Engineer: The target is a thioredoxin-like fold domain-containing protein from a Heimdallarchaeota archaeon.

Target sequence: MKKPKVEVFSPVGVCGCSFATWIDNVWDILMKYKDYLEIESLTSDSSRAHKLGVGGQTVVINGESIPVFLLEQTLLKLLGKTLPIGDVL

Starting minibinder: GYTIRIDNEPALGKPLPIKSMTFEFPIKSREELDRIAGEFARRLKRRIEEQLGEEVEVMVFVNKKNGLRAVVIRGERVIFYELSVEEN

Modelled complex:
Amino acid sequence: MKKPKVEVFSPVGVCGCSFATWIDNVWDILMKYKDYLEIESLTSDSSRAHKLGVGGQTVVINGESIPVFLLEQTLLKLLGKTLPIGDVL
Amino acid sequence: GYTIRIDNEPALGKPLPIKSMTFEFPIKSREELDRIAGEFARRLKRRIEEQLGEEVEVMVFVNKKNGLRAVVIRGERVIFYELSVEEN
Repeated sequence: MKKPKVEVFSPVGVCGCSFATWIDNVWDILMKYKDYLEIESLTSDSSRAHKLGVGGQTVVINGESIPVFLLEQTLLKLLGKTLPIGDVL
Repeated sequence: GYTIRIDNEPALGKPLPIKSMTFEFPIKSREELDRIAGEFARRLKRRIEEQLGEEVEVMVFVNKKNGLRAVVIRGERVIFYELSVEEN
């Protein structure tokens, strides 16, 4: 089974308050599925970030930046799982 | 007082070549963790740098579930630790 690769890019030397909230949410989501994922955690000024053309607080999956509010839904889709979203509105 | 422990089993990222460490603070309750987070980050940074022989960046924060978390940056790598906090 091929694990989806998730790359987390964290800024260096920025105000910690907005970053702490963002990384706390990303962290909680990724830890739920960590046994099914290949996770790499790098700085936003890394050579890998430059190659991908990303910066700031960014999560990349399959070459695409994924906003935190879509992160879990995206992971479940890749893992062949279904969120109970859209059931009876 | 409270004892804060960091094990070399990060939640995310590759482990640093460091030994487990403990820190003691003369605080009376867990609600005071936010107040000492900055001082703890400075002590943690110092002790990591002493073991590695190179500079790192350290941020410590209390998460929304009152857990204590550390983010350590070494070069281009970012390592995440969940800290153990126990009253002593």

All structures and binding outcomes here are computed predictions, not measurements.

What verdict would you give the binder mutation E82D?

Analyst: Neutral; predicted binding is flat. On the binder's fifth strand, Asp82 rests against target Trp27, which Glu82 only grazes, with no evident benefit. The starting design stays.

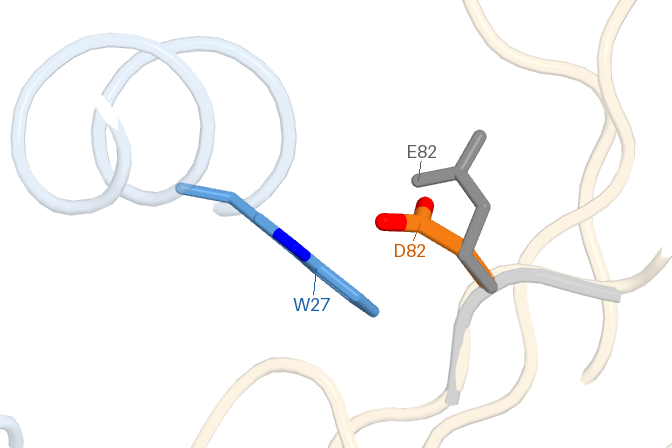
E82D near target Trp27, with the old side chain gray, the new one orange and target residues blue. Here and below, any dashes link polar atoms that lie close in one sampled model; only those that persist from model to model count as bonds in the text.

Engineer: Which direction does binding move with F61H+R69L+V78L?

Analyst: Downward, in the prediction. His61 hydrogen-bonds to target Asp24 but loses Phe61's contact with target Ile23. Leu69 cannot keep Arg69's salt bridges to target Asp24 and Asp28, and Leu78 loses touch with target Ser10. Any of these could contribute.

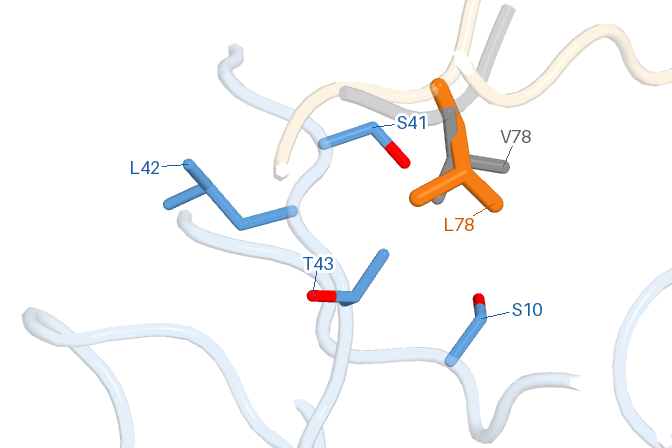
V78L with target Ser10, Ser41, Leu42 and Thr43.

Engineer: Hypothetically, would E76K make the binder worse or better?

Analyst: Neither, by prediction. This loop residue keeps its backbone pairing with target Thr43 and trades a hydrogen bond to target Ser47 for a salt bridge to Asp45, perhaps an even exchange.

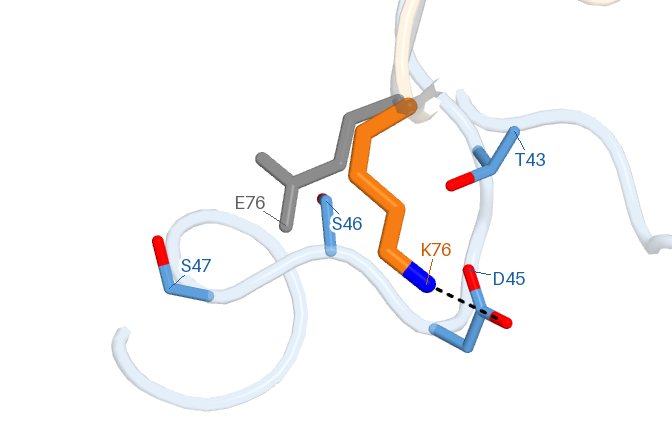
E76K with target Thr43, Asp45, Ser46 and Ser47.

Engineer: Is E57Q+A70R+I73V predicted to be the better binder?

Analyst: No, predicted far worse, and the complex cannot be modelled reliably. All three original strand residues only skim the target, so their contacts don't explain the drop.

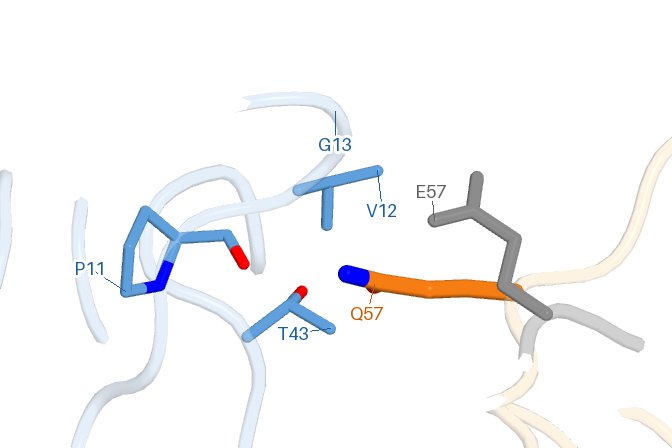
E57Q, laid onto the earlier design's pose, near target Pro11, Val12, Gly13 and Thr43.

Engineer: Would R69K+E76V outcompete the best design so far?

Analyst: No, it is predicted to lose. Lys69 keeps both salt bridges but lacks arginine's contact with target Trp27, while Val76 gives up the bond to target Ser47. Binder Lys64 also loses polar contacts, so the cause may be shared.

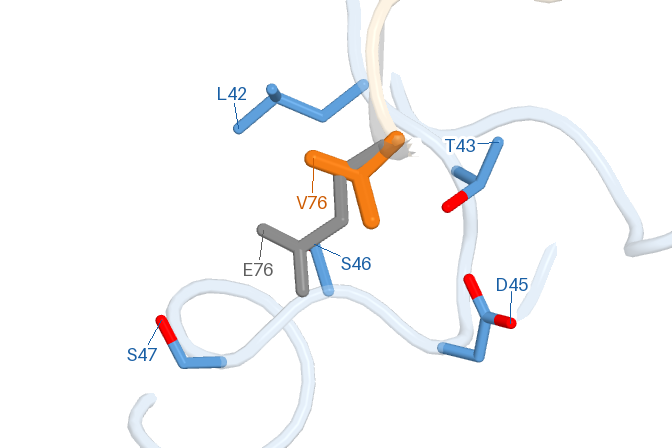
E76V with target Leu42, Thr43, Asp45, Ser46 and Ser47.

Engineer: What is your verdict on R77A+E82M?

Analyst: Neutral; computed binding holds level. Ala77 removes the salt bridge to target Glu40, and Met82 leans on target Trp27. Either that bridge matters little or other changes offset its loss.

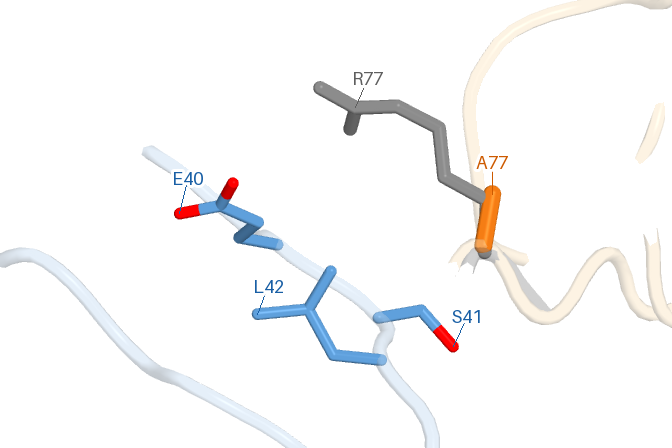
R77A with target Glu40, Ser41 and Leu42.

Engineer: Which way does binding move with F61W+E82D?

Analyst: Upward, by prediction, making this the best design so far. On the third strand, Trp61 keeps phenylalanine's contacts with Ala20, Ile23 and Asp24 of the target helix, reaches Trp27 and hydrogen-bonds to Asp24. Binder Phe80 also gains target Phe19. Since E82D alone is neutral, the likely source is tryptophan, with its broad ring and NH donor.

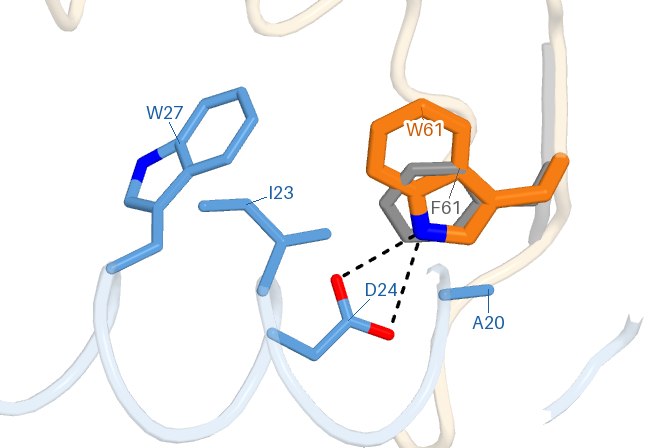
F61W with target Ala20, Ile23, Asp24 and Trp27.

Engineer: Would R69Y+V78K+Y81W make binding worse or better?

Analyst: Far worse, the prediction says, with no dependable binding arrangement. Tyrosine cannot replace Arg69's salt bridges, and lysine puts a charge where Val78 nestles against the target's strand. Both are plausible causes, though Trp81 cannot be excluded.

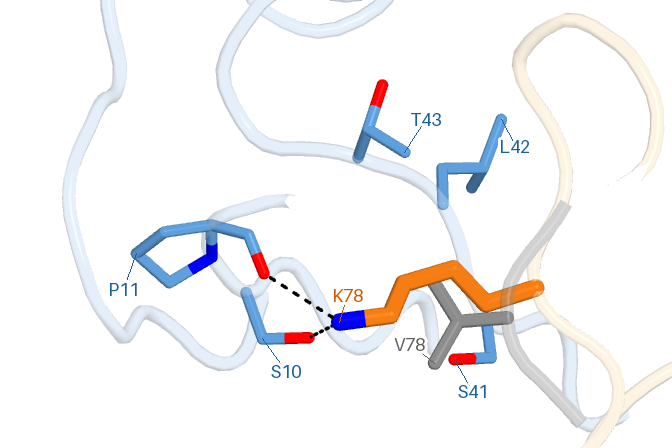
V78K with target Ser10, Pro11, Ser41, Leu42 and Thr43.

Engineer: Is the L12I candidate the better binder?

Analyst: Yes, predicted better, and it is carried forward. In the binder's loop, Ile12 retains target Trp27 and Met31 but loses Ile39. Its branched shape may fit this greasy patch better, though the contacts alone don't explain the gain.

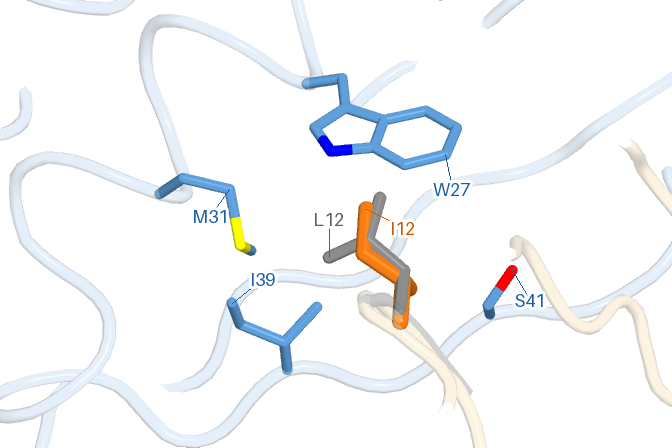
L12I with target Trp27, Met31, Ile39 and Ser41.

Engineer: Would M59V outcompete the best design so far?

Analyst: No, it is expected to lose. Met59 reaches from the third strand to target Phe19, which the shorter valine hardly meets. Binder Phe80 also loses Phe19, and Ile12 loses target Trp27, suggesting that methionine's length supports the surrounding packing.

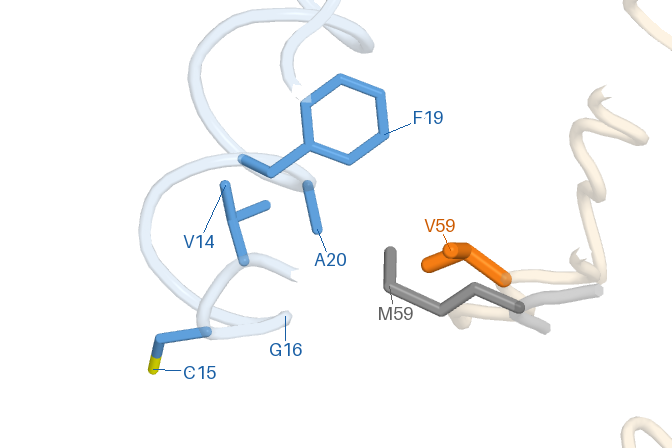
M59V with target Val14, Cys15, Gly16, Phe19 and Ala20.

Engineer: How would you judge K64R+V78Q+F80M?

Analyst: Very unfavourable; predicted binding falls sharply. Arg64 hydrogen-bonds to target Asn25 and Gln78 to target Ser10 and Leu42, but Met80 loses Phe80's contact with target Phe19. The new polar bonds may be poor compensation for disturbed hydrophobic packing.

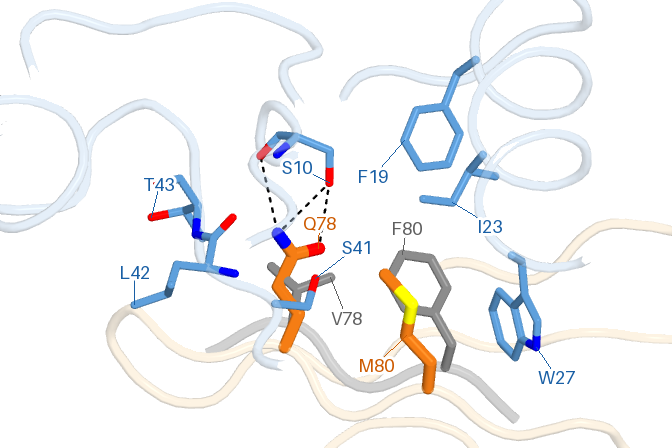
V78Q and F80M with target Ser10, Phe19, Ile23, Trp27 and Ser41 to Thr43.

Engineer: Where does K64E+I73R+F80Y take binding?

Analyst: Nowhere; it stays flat in the prediction. Position 64 is marginal before and after. Arg73 adds a salt bridge to target Asp45 and a hydrogen bond to Val12. Tyr80 preserves the ring's contacts and bonds to target Ser10. These extra bonds bring no net gain, so the candidate is set aside.

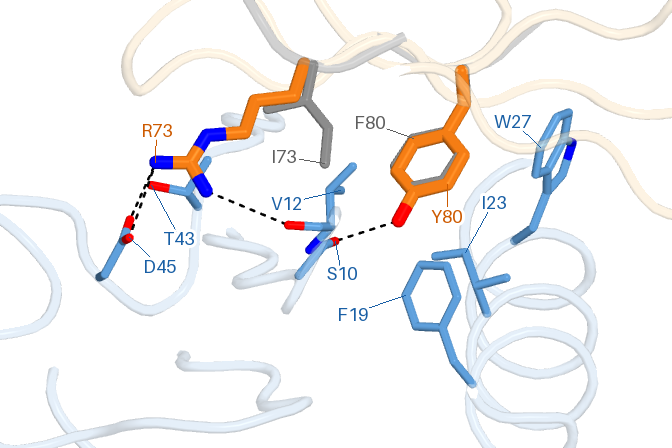
F80Y and I73R with target Ser10, Val12, Phe19, Ile23, Trp27, Thr43 and Asp45.

Engineer: Hypothetically, is the binder worse or better with G38D+E57Y?

Analyst: Neither, as modelled. Tyr57 reaches target Gly13 and Val14 and bonds to the latter's backbone, where Glu57 has no lasting contact. Position 38, in the binder's helix, stays off the interface. Neither mutation is kept.

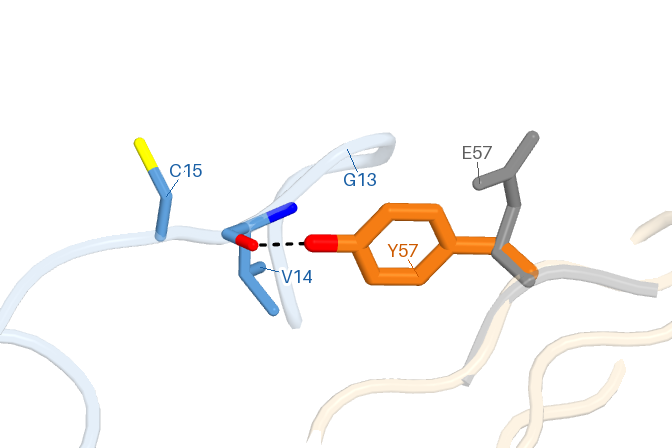
E57Y with target Gly13, Val14 and Cys15.

Engineer: Is E31S+F40V+E57Y predicted to bind better?

Analyst: Yes, predicted better, and all three are kept. Tyr57 lies against target Gly13, while helix positions 31 and 40 have no stable target contact before or after. Tyr57 also appears in the previous, neutral candidate, so the helix mutations may help indirectly, but nothing isolates the cause.

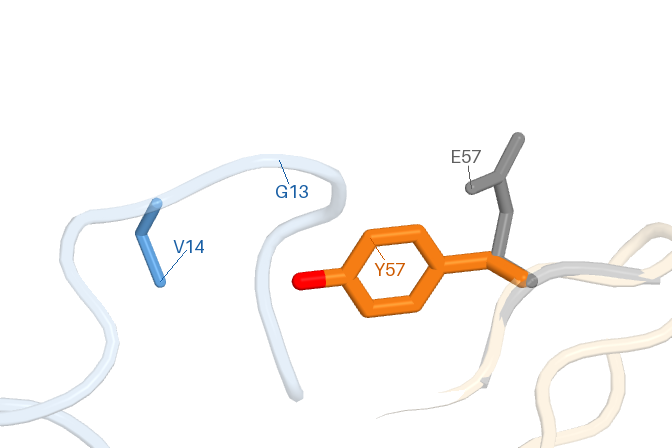
E57Y with target Gly13 and Val14.

Engineer: Would T3K+W61Y+E76K outcompete the best design so far?

Analyst: No, it is predicted to lose badly. Tyr61 keeps the hydrogen bond to target Asp24 but no longer reaches Trp27, and binder Phe80 loses target Phe19. Lys3 is off the interface, and Lys76 repeats its earlier neutral trade of target Ser47 for Asp45. Suspicion therefore falls on losing tryptophan.

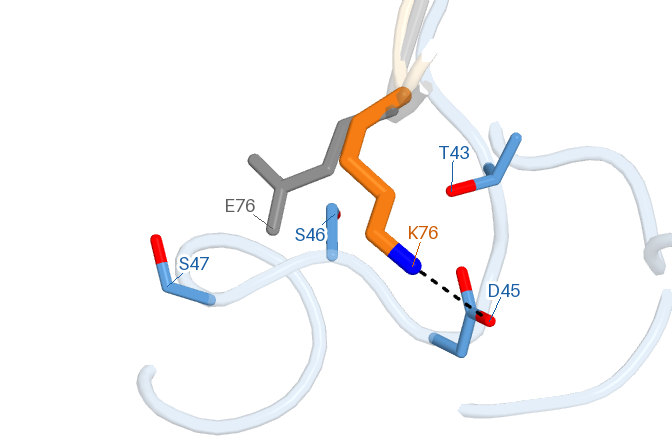
E76K with target Thr43, Asp45, Ser46 and Ser47.

Engineer: What verdict does Y57L+F80V get?

Analyst: Strongly unfavourable; predicted binding drops a long way. Leu57 loses target Gly13. Val80 only brushes target Ile23, whereas Phe80 spans Phe19, Ile23 and Trp27. Shrinking that central ring probably leaves a gap, although the two mutations aren't separated.

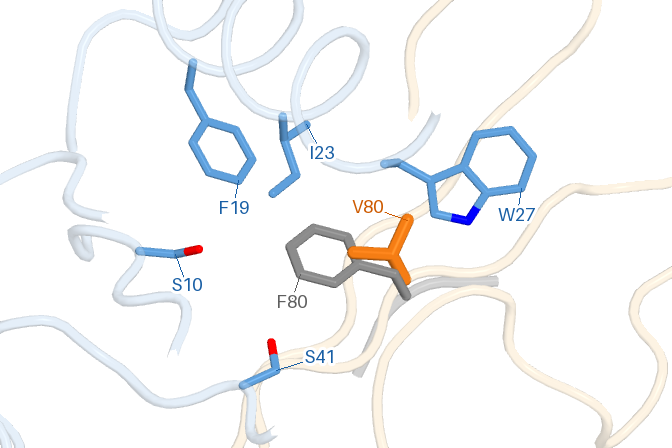
F80V with target Ser10, Phe19, Ile23, Trp27 and Ser41.

Engineer: Which direction does binding go with W61Y+N66G+I73T?

Analyst: Steeply downward, by prediction. Positions 66 and 73 have little or no target contact either way. Tyr61 again misses target Trp27, and binder Phe80 again loses target Phe19. That repeated pattern suggests the larger tryptophan ring matters.

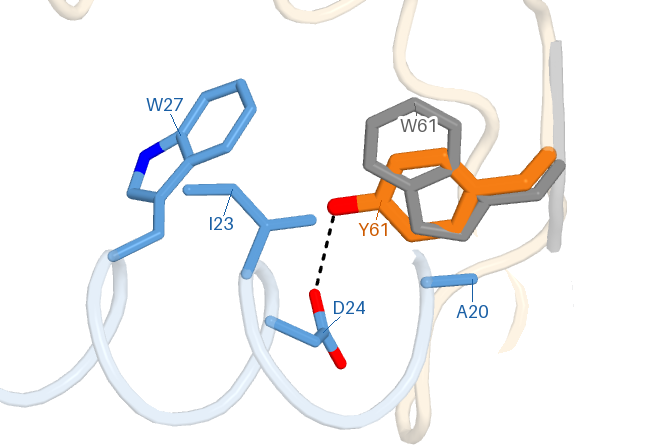
W61Y with target Ala20, Ile23, Asp24 and Trp27.

Engineer: Which design comes out best overall?

Analyst: The one carrying L12I+E31S+F40V+E57Y+F61W+E82D. It is predicted to bind far better than the start, with a confidently modelled interface.

Final sequence: GYTIRIDNEPAIGKPLPIKSMTFEFPIKSRSELDRIAGEVARRLKRRIEEQLGEEVYVMVWVNKKNGLRAVVIRGERVIFYDLSVEEN

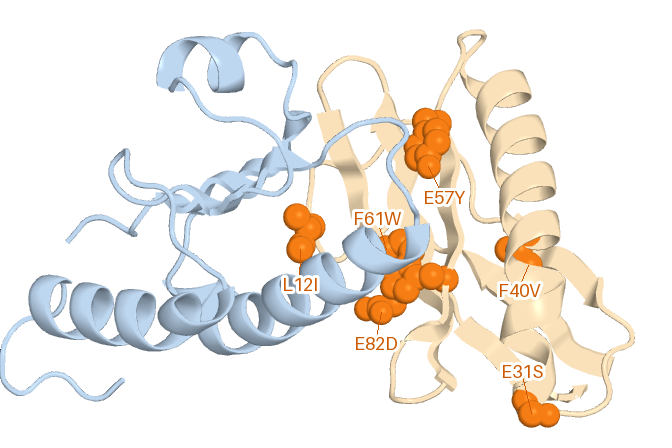
The final complex, with the target pale blue, the binder pale orange and side chains that differ from the start as orange spheres.

Engineer: What does this target want from a binder?

Analyst: The predictions favor broad hydrophobic coverage of the target's Phe19, Ile23, Trp27 and Met31. On the binder, that means tryptophan at 61, which also bonds to target Asp24, a long methionine at 59, isoleucine at 12 and an aromatic ring at 80, where tyrosine appears tolerated.

Around that core, they favor binder Arg69, which pairs with target Asp24 and Asp28 while touching Trp27, and backbone pairing from binder positions 76 and 78 to target Thr43 and Ser41. Position 76 accepts glutamate or lysine. Compact valine seems to suit 78, though its replacements all come alongside other mutations.

They argue against shrinking 59, 61 or 80, removing Arg69, or putting a long polar side chain at 78. Extra hydrogen bonds and salt bridges at the rim do not reliably improve predicted binding.